Fitting a minibinder to a helical patch on a DUF1499 protein

A surface that mixes acidic and nonpolar side chains poses a chemical problem. Its hydrocarbon is best shielded from water, while its carboxylates are costly to bury without a partner. The target here, a DUF1499 domain-containing protein from Brachybacterium, presented such a surface to a 67-residue minibinder.

Target sequence: MRAAPPEGRNLTVAGDLPAVRALVAEFFTDRGWTVHERGPGRLEVETGSLRRTVLLGAFAGSRFHLTAALELREVPGAVEVHHRWGSGAGRALGGAVGRARAARRHREVAAALERQLGAG

Starting binder sequence: QFNFGLTGGHTPAQRRAAERAERRLRAEGKEARVVRAYEIPDRGIVRVVLIVREGDEEKPVTFDYPL

A model of the two together, with the target as the first chain:
């Protein structure tokens, strides 16, 4: 059995683990995602409505369900933020349209995260 | 390294908000450090993210101030 690597982006953020964790959590909370803390180096984030996305698929509007994971690994002088994009119901149930919408939304969020937290 | 610590490259509103947040927590007897300050013009605020040490724990705190 073979698994594809998870899609996502990596970025490096100056600061220690608690500081960078706080910045990541604030970023997602401000954008309306629910943040689930799974340990000092892992956050799981969720947006939208699972129920509405199950019922409406790609037409769930602003309630299109997505998930992601943020893995934080300390390195000298910084923290690597591994932003891994989840399927959520939107990607899993929306067919080609849902998959394209999920990919676009994840890319938009990843770009915004990099702009807010990254140096470049 | 803070993007918007008390070094160069930050706006006066960010600097004022960070200093105000730090003074507030110090007056409450808390050890705190500013992590970053963000201007959010659409909402007319500056948001300051800090880490507060309470005993053995470090906890994030966020304050919003007018621009």
């Amino acid at each position: 059995m073979r698994a594809a690597p998870p899609e996502g982006r990596n970025l490096t953020v100056a600061g220690d683990l608690p500081a960078v964790r706080a910045l990541v959590a604030e970023f997602f909370t401000d954008r309306g995602w629910t943040v689930h803390e799974r340990g000092p180096g892992r956050l799981e984030v969720e947006t939208g409505s699972l129920r509405r996305t199950v019922l409406l698929g790609a037409f769930a509007g602003s309630r299109f369900h997505l998930t992601a994971a943020l893995e934080l690994r300390e390195v000298p002088g910084a923290v690597e933020v591994h932003h891994r994009w989840g399927s959520g119901a939107g990607r899993a149930l929306g067919g080609a349209v849902g998959r394209a919408r999920a990919a676009r939304r994840h890319r938009e969020v990843a770009a915004a995260l990099e702009r807010q937290l990254g140096a470049g | 390294q803070f993007n918007f610590g008390l070094t160069g490259g930050h706006t006066p509103a960010q600097r004022r908000a960070a200093e105000r947040a730090e003074r507030r927590l110090r007056a409450e007897g808390k050890e705190a450090r500013v992590v970053r300050a963000y201007e959010i013009p659409d909402r007319g605020i500056v948001r300051v993210v800090l880490i507060v040490r309470e005993g053995d724990e470090e906890k994030p705190v966020t304050f919003d101030y007018p621009l």

The binder laid two strands against the target's helices. From the first, Val35 rested on the target's Ala19 and Leu23, while Arg36 touched Leu23 and hydrogen-bonded to the backbone of Gln116 and Leu117. Other binder side chains reached the target's acidic Asp16, Glu26 and Asp30.

Each variant made one edit to the best design so far, the incumbent, and was compared with it. Every gain, loss and tie described here, like every structure, was estimated by computation rather than measured.

The first edit, Q1S, shortened the binder's Gln1, a loop residue that only grazed the target's Gly15. Predicted affinity was essentially unchanged. Ser1 made no lasting contact, suggesting that little depended on this end of the chain, and the starting design remained the incumbent.

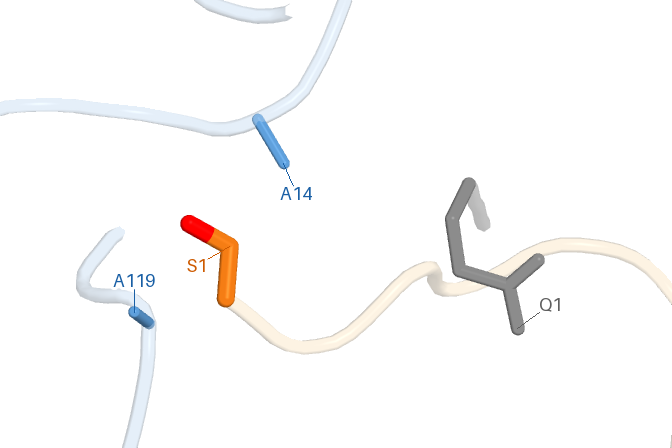
Q1S near the target's Ala14 and Ala119, with the old binder laid onto the new pose, the old side chain gray, the new one orange and target residues blue. Only one of the repeated predictions is pictured each time, with dashes for its possible hydrogen bonds; the text goes by what most predictions agree on, which may be fewer bonds.

R47Y put an aromatic ring on the second strand, where the binder's Arg47 had lain against the target's Glu26 and formed salt bridges with both Glu26 and Asp30. The variant was predicted to bind much more weakly. It could not be placed reliably on the target, plausibly because neutral tyrosine could not stand in for a positive charge shared between two acids.

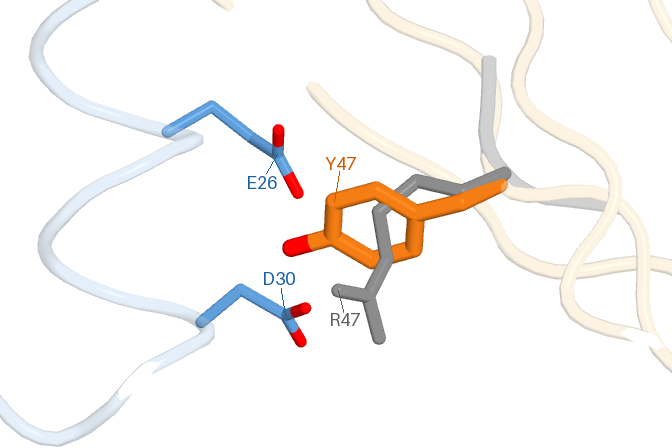
R47Y laid onto the earlier design's pose, with the target's Glu26 and Asp30.

R47Q exchanged the same doubly bridging arginine for glutamine, which is flexible and polar. This edit was expected to reduce affinity sharply. No dependable binding arrangement emerged. Glutamine can donate hydrogen bonds, but it probably lacked the charge and reach to serve both carboxylates.

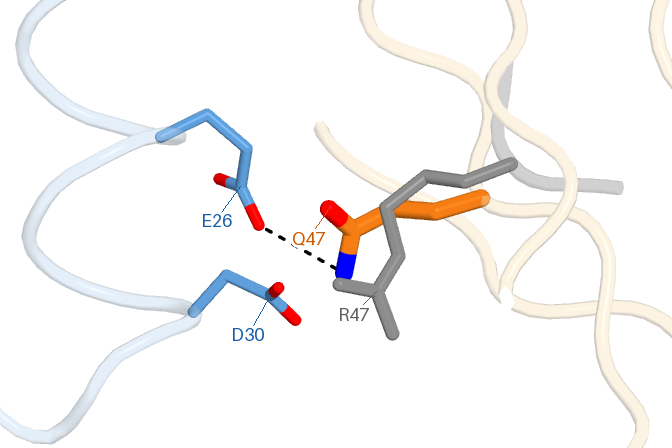
R47Q beside the target's Glu26 and Asp30.

Further along the second strand, I51L replaced the binder's Ile51, which sat against the target's Pro18 and Ala19. The resulting design was predicted to bind much more tightly and became the incumbent. Leu51 touched the same two residues, so the contacts alone did not explain the gain. Leucine branches one carbon further from the backbone than isoleucine, which may have let the same nonpolar volume settle more comfortably.

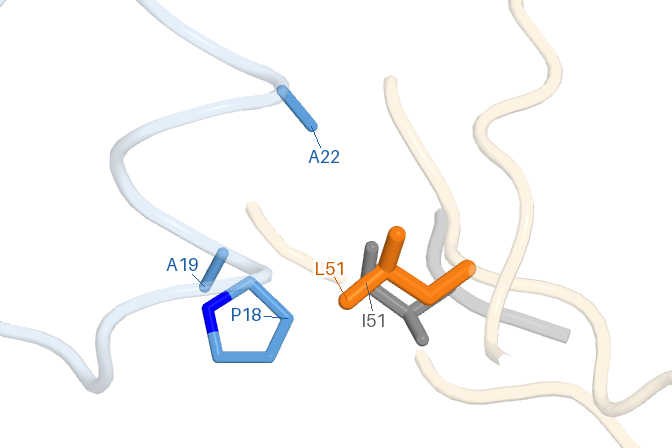
I51L with the target's Pro18, Ala19 and Ala22.

With Leu51 carried forward, R33H altered the binder's first strand, where Arg33 formed a salt bridge with the target's Asp16. Much weaker binding was predicted, and the binder's position on the target became uncertain. Histidine is shorter than arginine and mostly uncharged at neutral pH, so it was probably a poor partner for the aspartate.

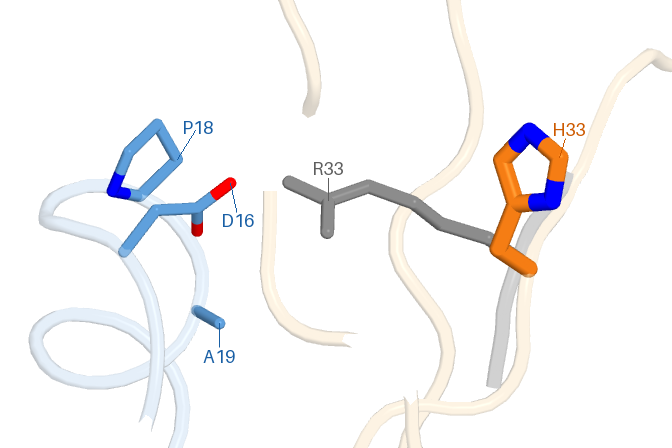
R33H superimposed on the earlier design's pose, near the target's Asp16, Pro18 and Ala19.

R33L traded that arginine, the partner of the target's Asp16, for a hydrocarbon side chain. A large reduction in affinity was expected. The modelling gave no trustworthy complex, suggesting that any nonpolar contact leucine could offer was no substitute for the ion pair.

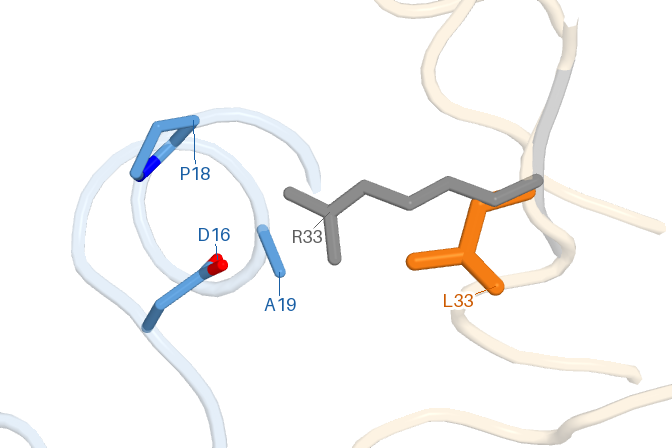
R33L laid onto the earlier design's pose, with the target's Asp16, Pro18 and Ala19.

V49F enlarged the binder's Val49, which nestled against the target's Leu23 and Glu26 from the middle of the second strand. This variant was predicted to bind far more weakly. Phe49 kept both contacts and added the target's Ala22, but the binder shifted. Its Tyr38 lost a hydrogen bond to Gln116, its Arg43 lost a salt bridge to Asp30, and its Arg47 no longer lay against Glu26. The ring seemed too bulky for this spot, gaining local contact at its neighbors' expense.

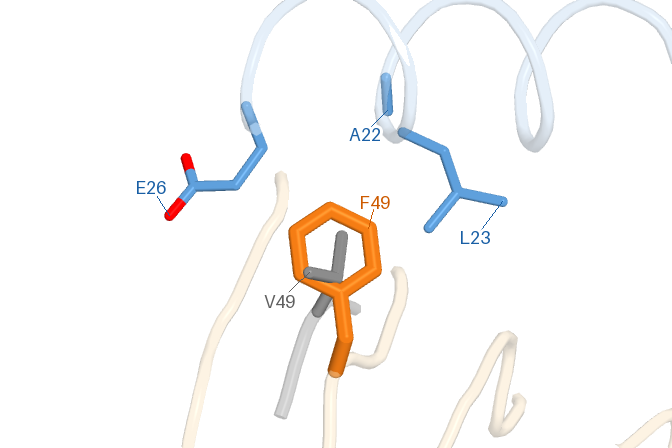
V49F with the target's Ala22, Leu23 and Glu26.

R47G removed the binder side chain that bridged the target's Glu26 and Asp30. The edit was expected to reduce affinity greatly, and no convincing bound structure was found. Besides giving up both salt bridges, glycine may have loosened the strand by making its backbone more flexible.

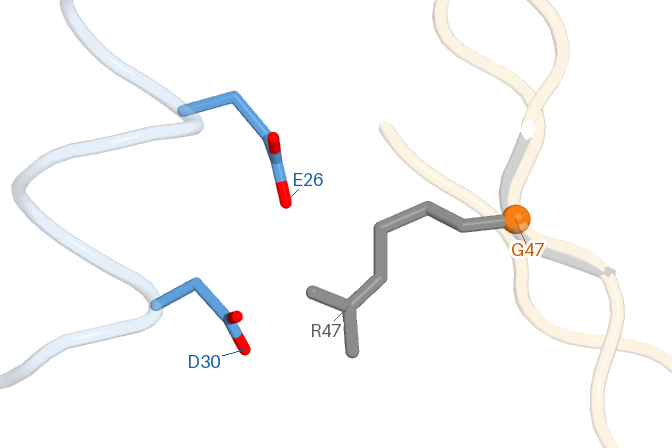
R47G overlaid on the earlier design's pose, beside the target's Glu26 and Asp30.

L51Y placed tyrosine where the binder's Leu51 met the target's Pro18 and Ala19. The prediction was for much weaker binding than the incumbent's. With no well-defined placement, new contacts could not be assigned, but a long, rigid ring with a polar tip was probably more than this small patch could accommodate.

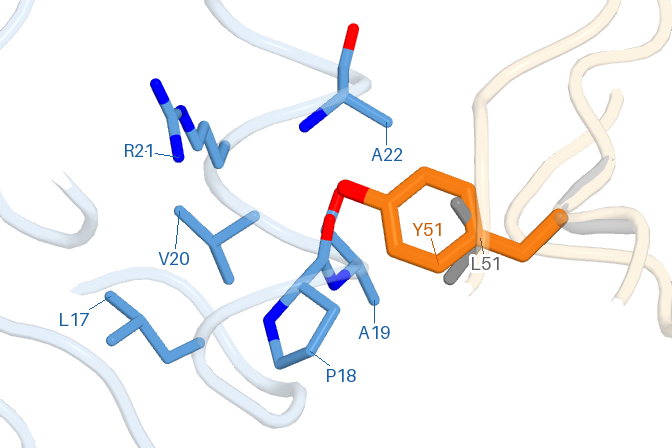
L51Y laid onto the earlier design's pose, with the target's residues from Leu17 to Ala22.

R20E reversed a charge on the binder's helix, where Arg20 had no persistent contact with the target. The variant was predicted to bind about as tightly as the incumbent, and the edit was not kept. Glu20 also stayed clear of the target, presumably too far from its acids for the reversal to matter.

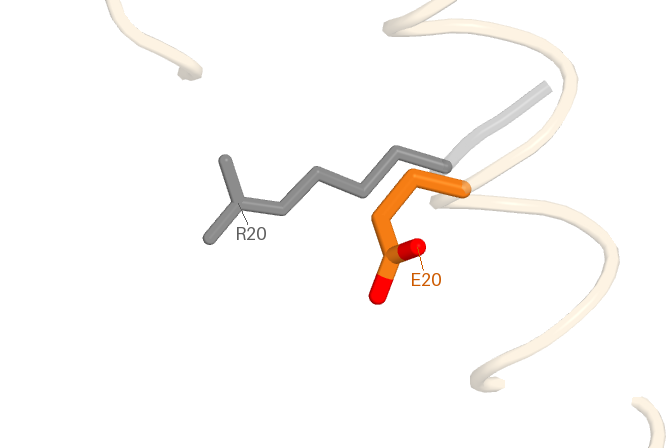
R20E on the binder, with no target residue close enough to be drawn.

R33F substituted phenylalanine for the binder arginine that paired with the target's Asp16. Expected affinity fell steeply. The binder had no clear seat on the target, and the likely reason was that the ring, though large and flat, offered the carboxylate no opposite charge.

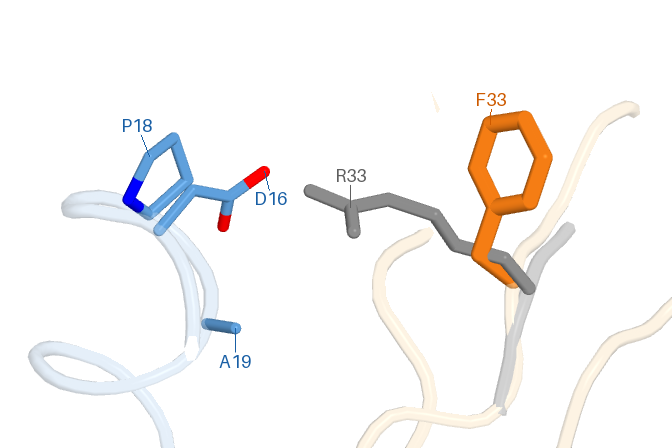
R33F superimposed on the earlier design's pose, with the target's Asp16, Pro18 and Ala19.

R47T put a short, branched residue in place of the binder's link to the target's Glu26 and Asp30. This variant was predicted to bind more weakly. Thr47 only brushed Glu26, and the binder moved. Its Tyr38 gained contact with the target's Leu23 but lost the hydrogen bond to Gln116, while its Thr62 formed a hydrogen bond to Glu26. That new bond and threonine's preference for strands may explain why losing the salt bridges cost less here than with tyrosine, glutamine or glycine.

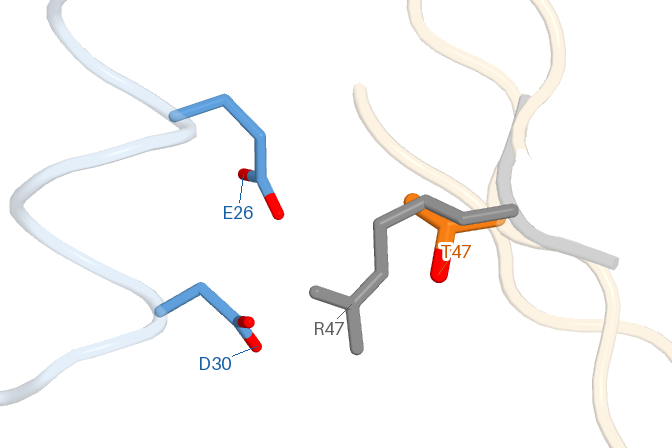
R47T beside the target's Glu26 and Asp30.

F4L trimmed the binder's Phe4, a loop residue with no regular partner on the target. The edit was expected to leave affinity about where it was, so the incumbent stood. Leu4 likewise made no sustained contact, and the ring had apparently added little to the interface.

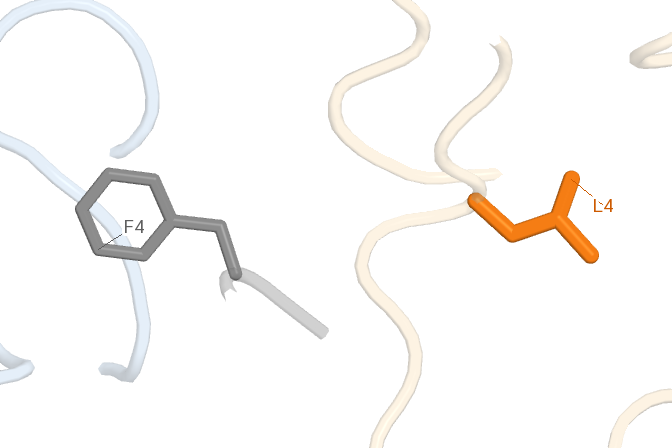
F4L with the old binder laid onto the new pose and no target residue near enough to be drawn.

R33Q offered the target's Asp16 a neutral amide in place of the binder's salt-bridging arginine. The variant was predicted to bind far more weakly, and its orientation could not be resolved. Together with the histidine, leucine and phenylalanine results, this suggested that the position needed arginine's charge, its length or both.

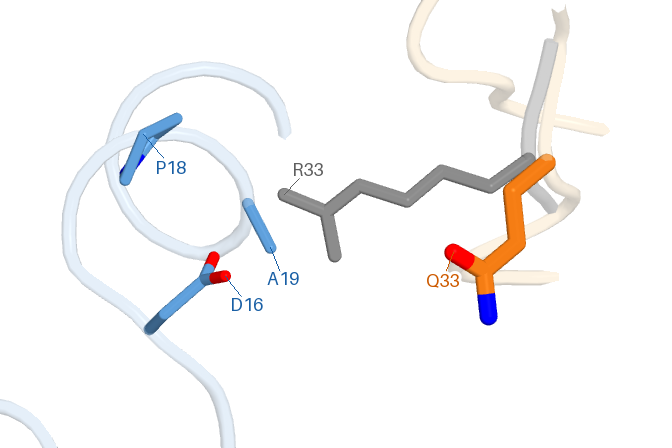
R33Q overlaid on the earlier design's pose, near the target's Asp16, Pro18 and Ala19.

R43V changed the loop between the two strands, from which the binder's Arg43 formed a salt bridge with the target's Asp30. It was expected to reduce affinity. Val43 had no stable hold on the target, the binder shifted, and its Tyr38 lost the hydrogen bond to Gln116. The loop's ion pair had probably helped to keep this end of the interface aligned.

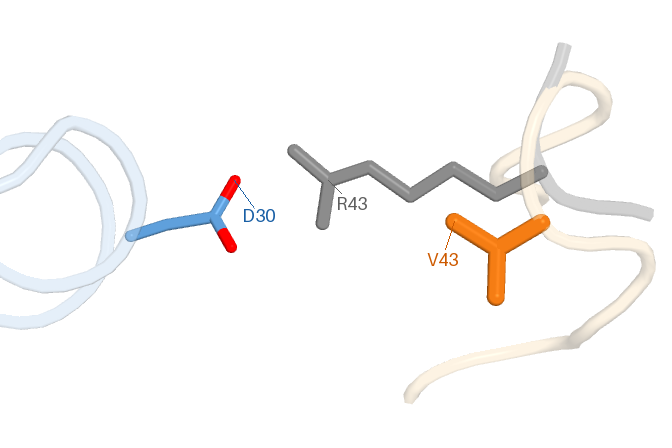
R43V with the target's Asp30.

L51E introduced a carboxylate where the binder's leucine covered the target's Pro18 and Ala19. Binding was predicted to be much weaker, with no reliable structure for the complex. Burying a charge against nonpolar residues is costly, and the target's nearby Asp16 may have added repulsion.

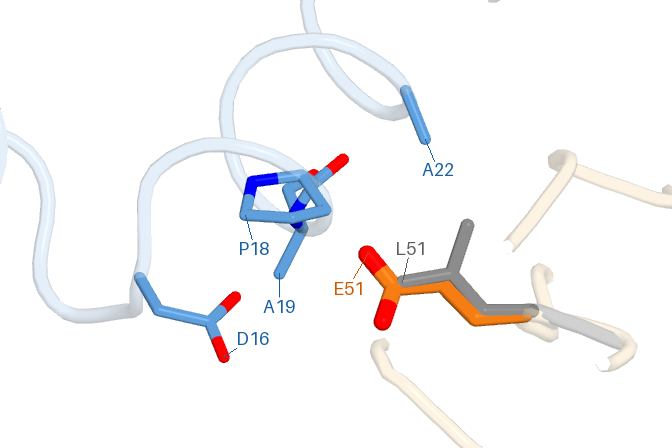
L51E laid onto the earlier design's pose, with the target's Asp16, Pro18, Ala19 and Ala22.

L51V kept the binder's side chain nonpolar but shortened it opposite the target's Pro18 and Ala19. The variant was predicted to bind more weakly. Val51 only skimmed Pro18, Ala19 and Ala22. Elsewhere, the binder's Val49 and Pro60 gained contact with Ala22 and its Glu58 with Pro18, but these apparently did not make up for leucine's closer fit.

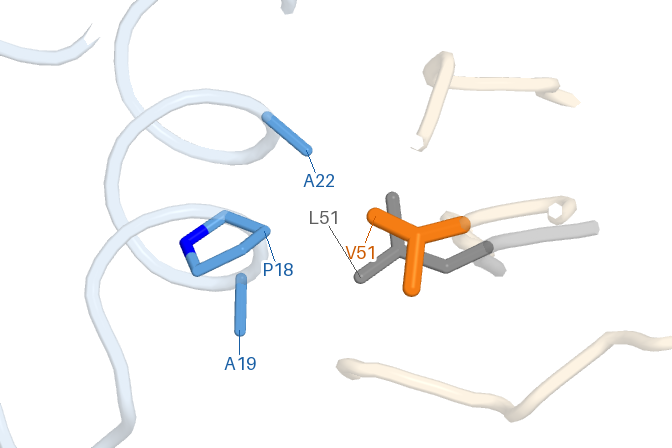
L51V with the target's Pro18, Ala19 and Ala22.

Y38R replaced the binder's Tyr38 on the first strand. In the incumbent, this tyrosine hydrogen-bonded to the target's Glu26 and Gln116 and also leaned against Gln116. The edit was expected to enhance affinity, and the variant became the incumbent. Arg38 still lay against Gln116 and now formed a salt bridge with Glu26. Its long side chain probably preserved useful packing while its charge suited the acidic surroundings better than a hydroxyl had.

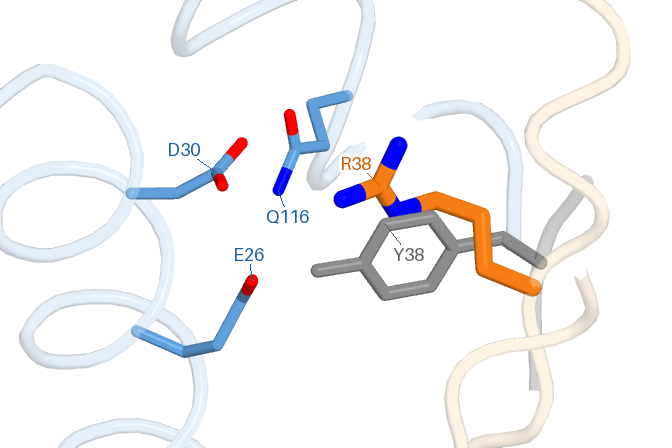
Y38R with the target's Glu26, Asp30 and Gln116.

The best design overall carried I51L and Y38R and was predicted to bind much more tightly than the starting design. Its interface was modelled with confidence and also included a contact between the binder's Leu6 and the target's Ala14.

Final binder sequence: QFNFGLTGGHTPAQRRAAERAERRLRAEGKEARVVRAREIPDRGIVRVVLLVREGDEEKPVTFDYPL

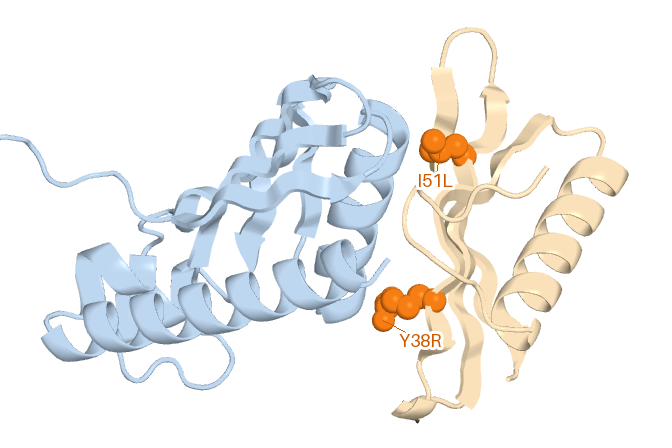
The whole final complex, with the target pale blue, the binder pale orange and the side chains that differ from the start shown as orange spheres.

Against this target, the predictions favored long, positively charged side chains opposite the acids. The binder's Arg33 paired with Asp16, Arg38 with Glu26, Arg43 with Asp30, and Arg47 with both Glu26 and Asp30. Every replacement tried at binder positions 33, 43 and 47 reduced predicted affinity, although lysine was not tested, so charge could not be separated from arginine's particular shape. Edits at binder positions 1, 4 and 20, which had little or no contact with the target, made no appreciable difference.

Between the salt bridges, the predictions favored nonpolar side chains of closely matched size. Leucine did best at binder position 51, over the target's Pro18 and Ala19, and valine was much preferred to phenylalanine at position 49, over Leu23. The binder's Val35 and Arg36 completed the contact surface but were never varied. The changes to avoid, by these estimates, were aromatic bulk at positions 49 and 51, a shorter or acidic side chain at 51, and the loss of an arginine that paired with one of the target's acids.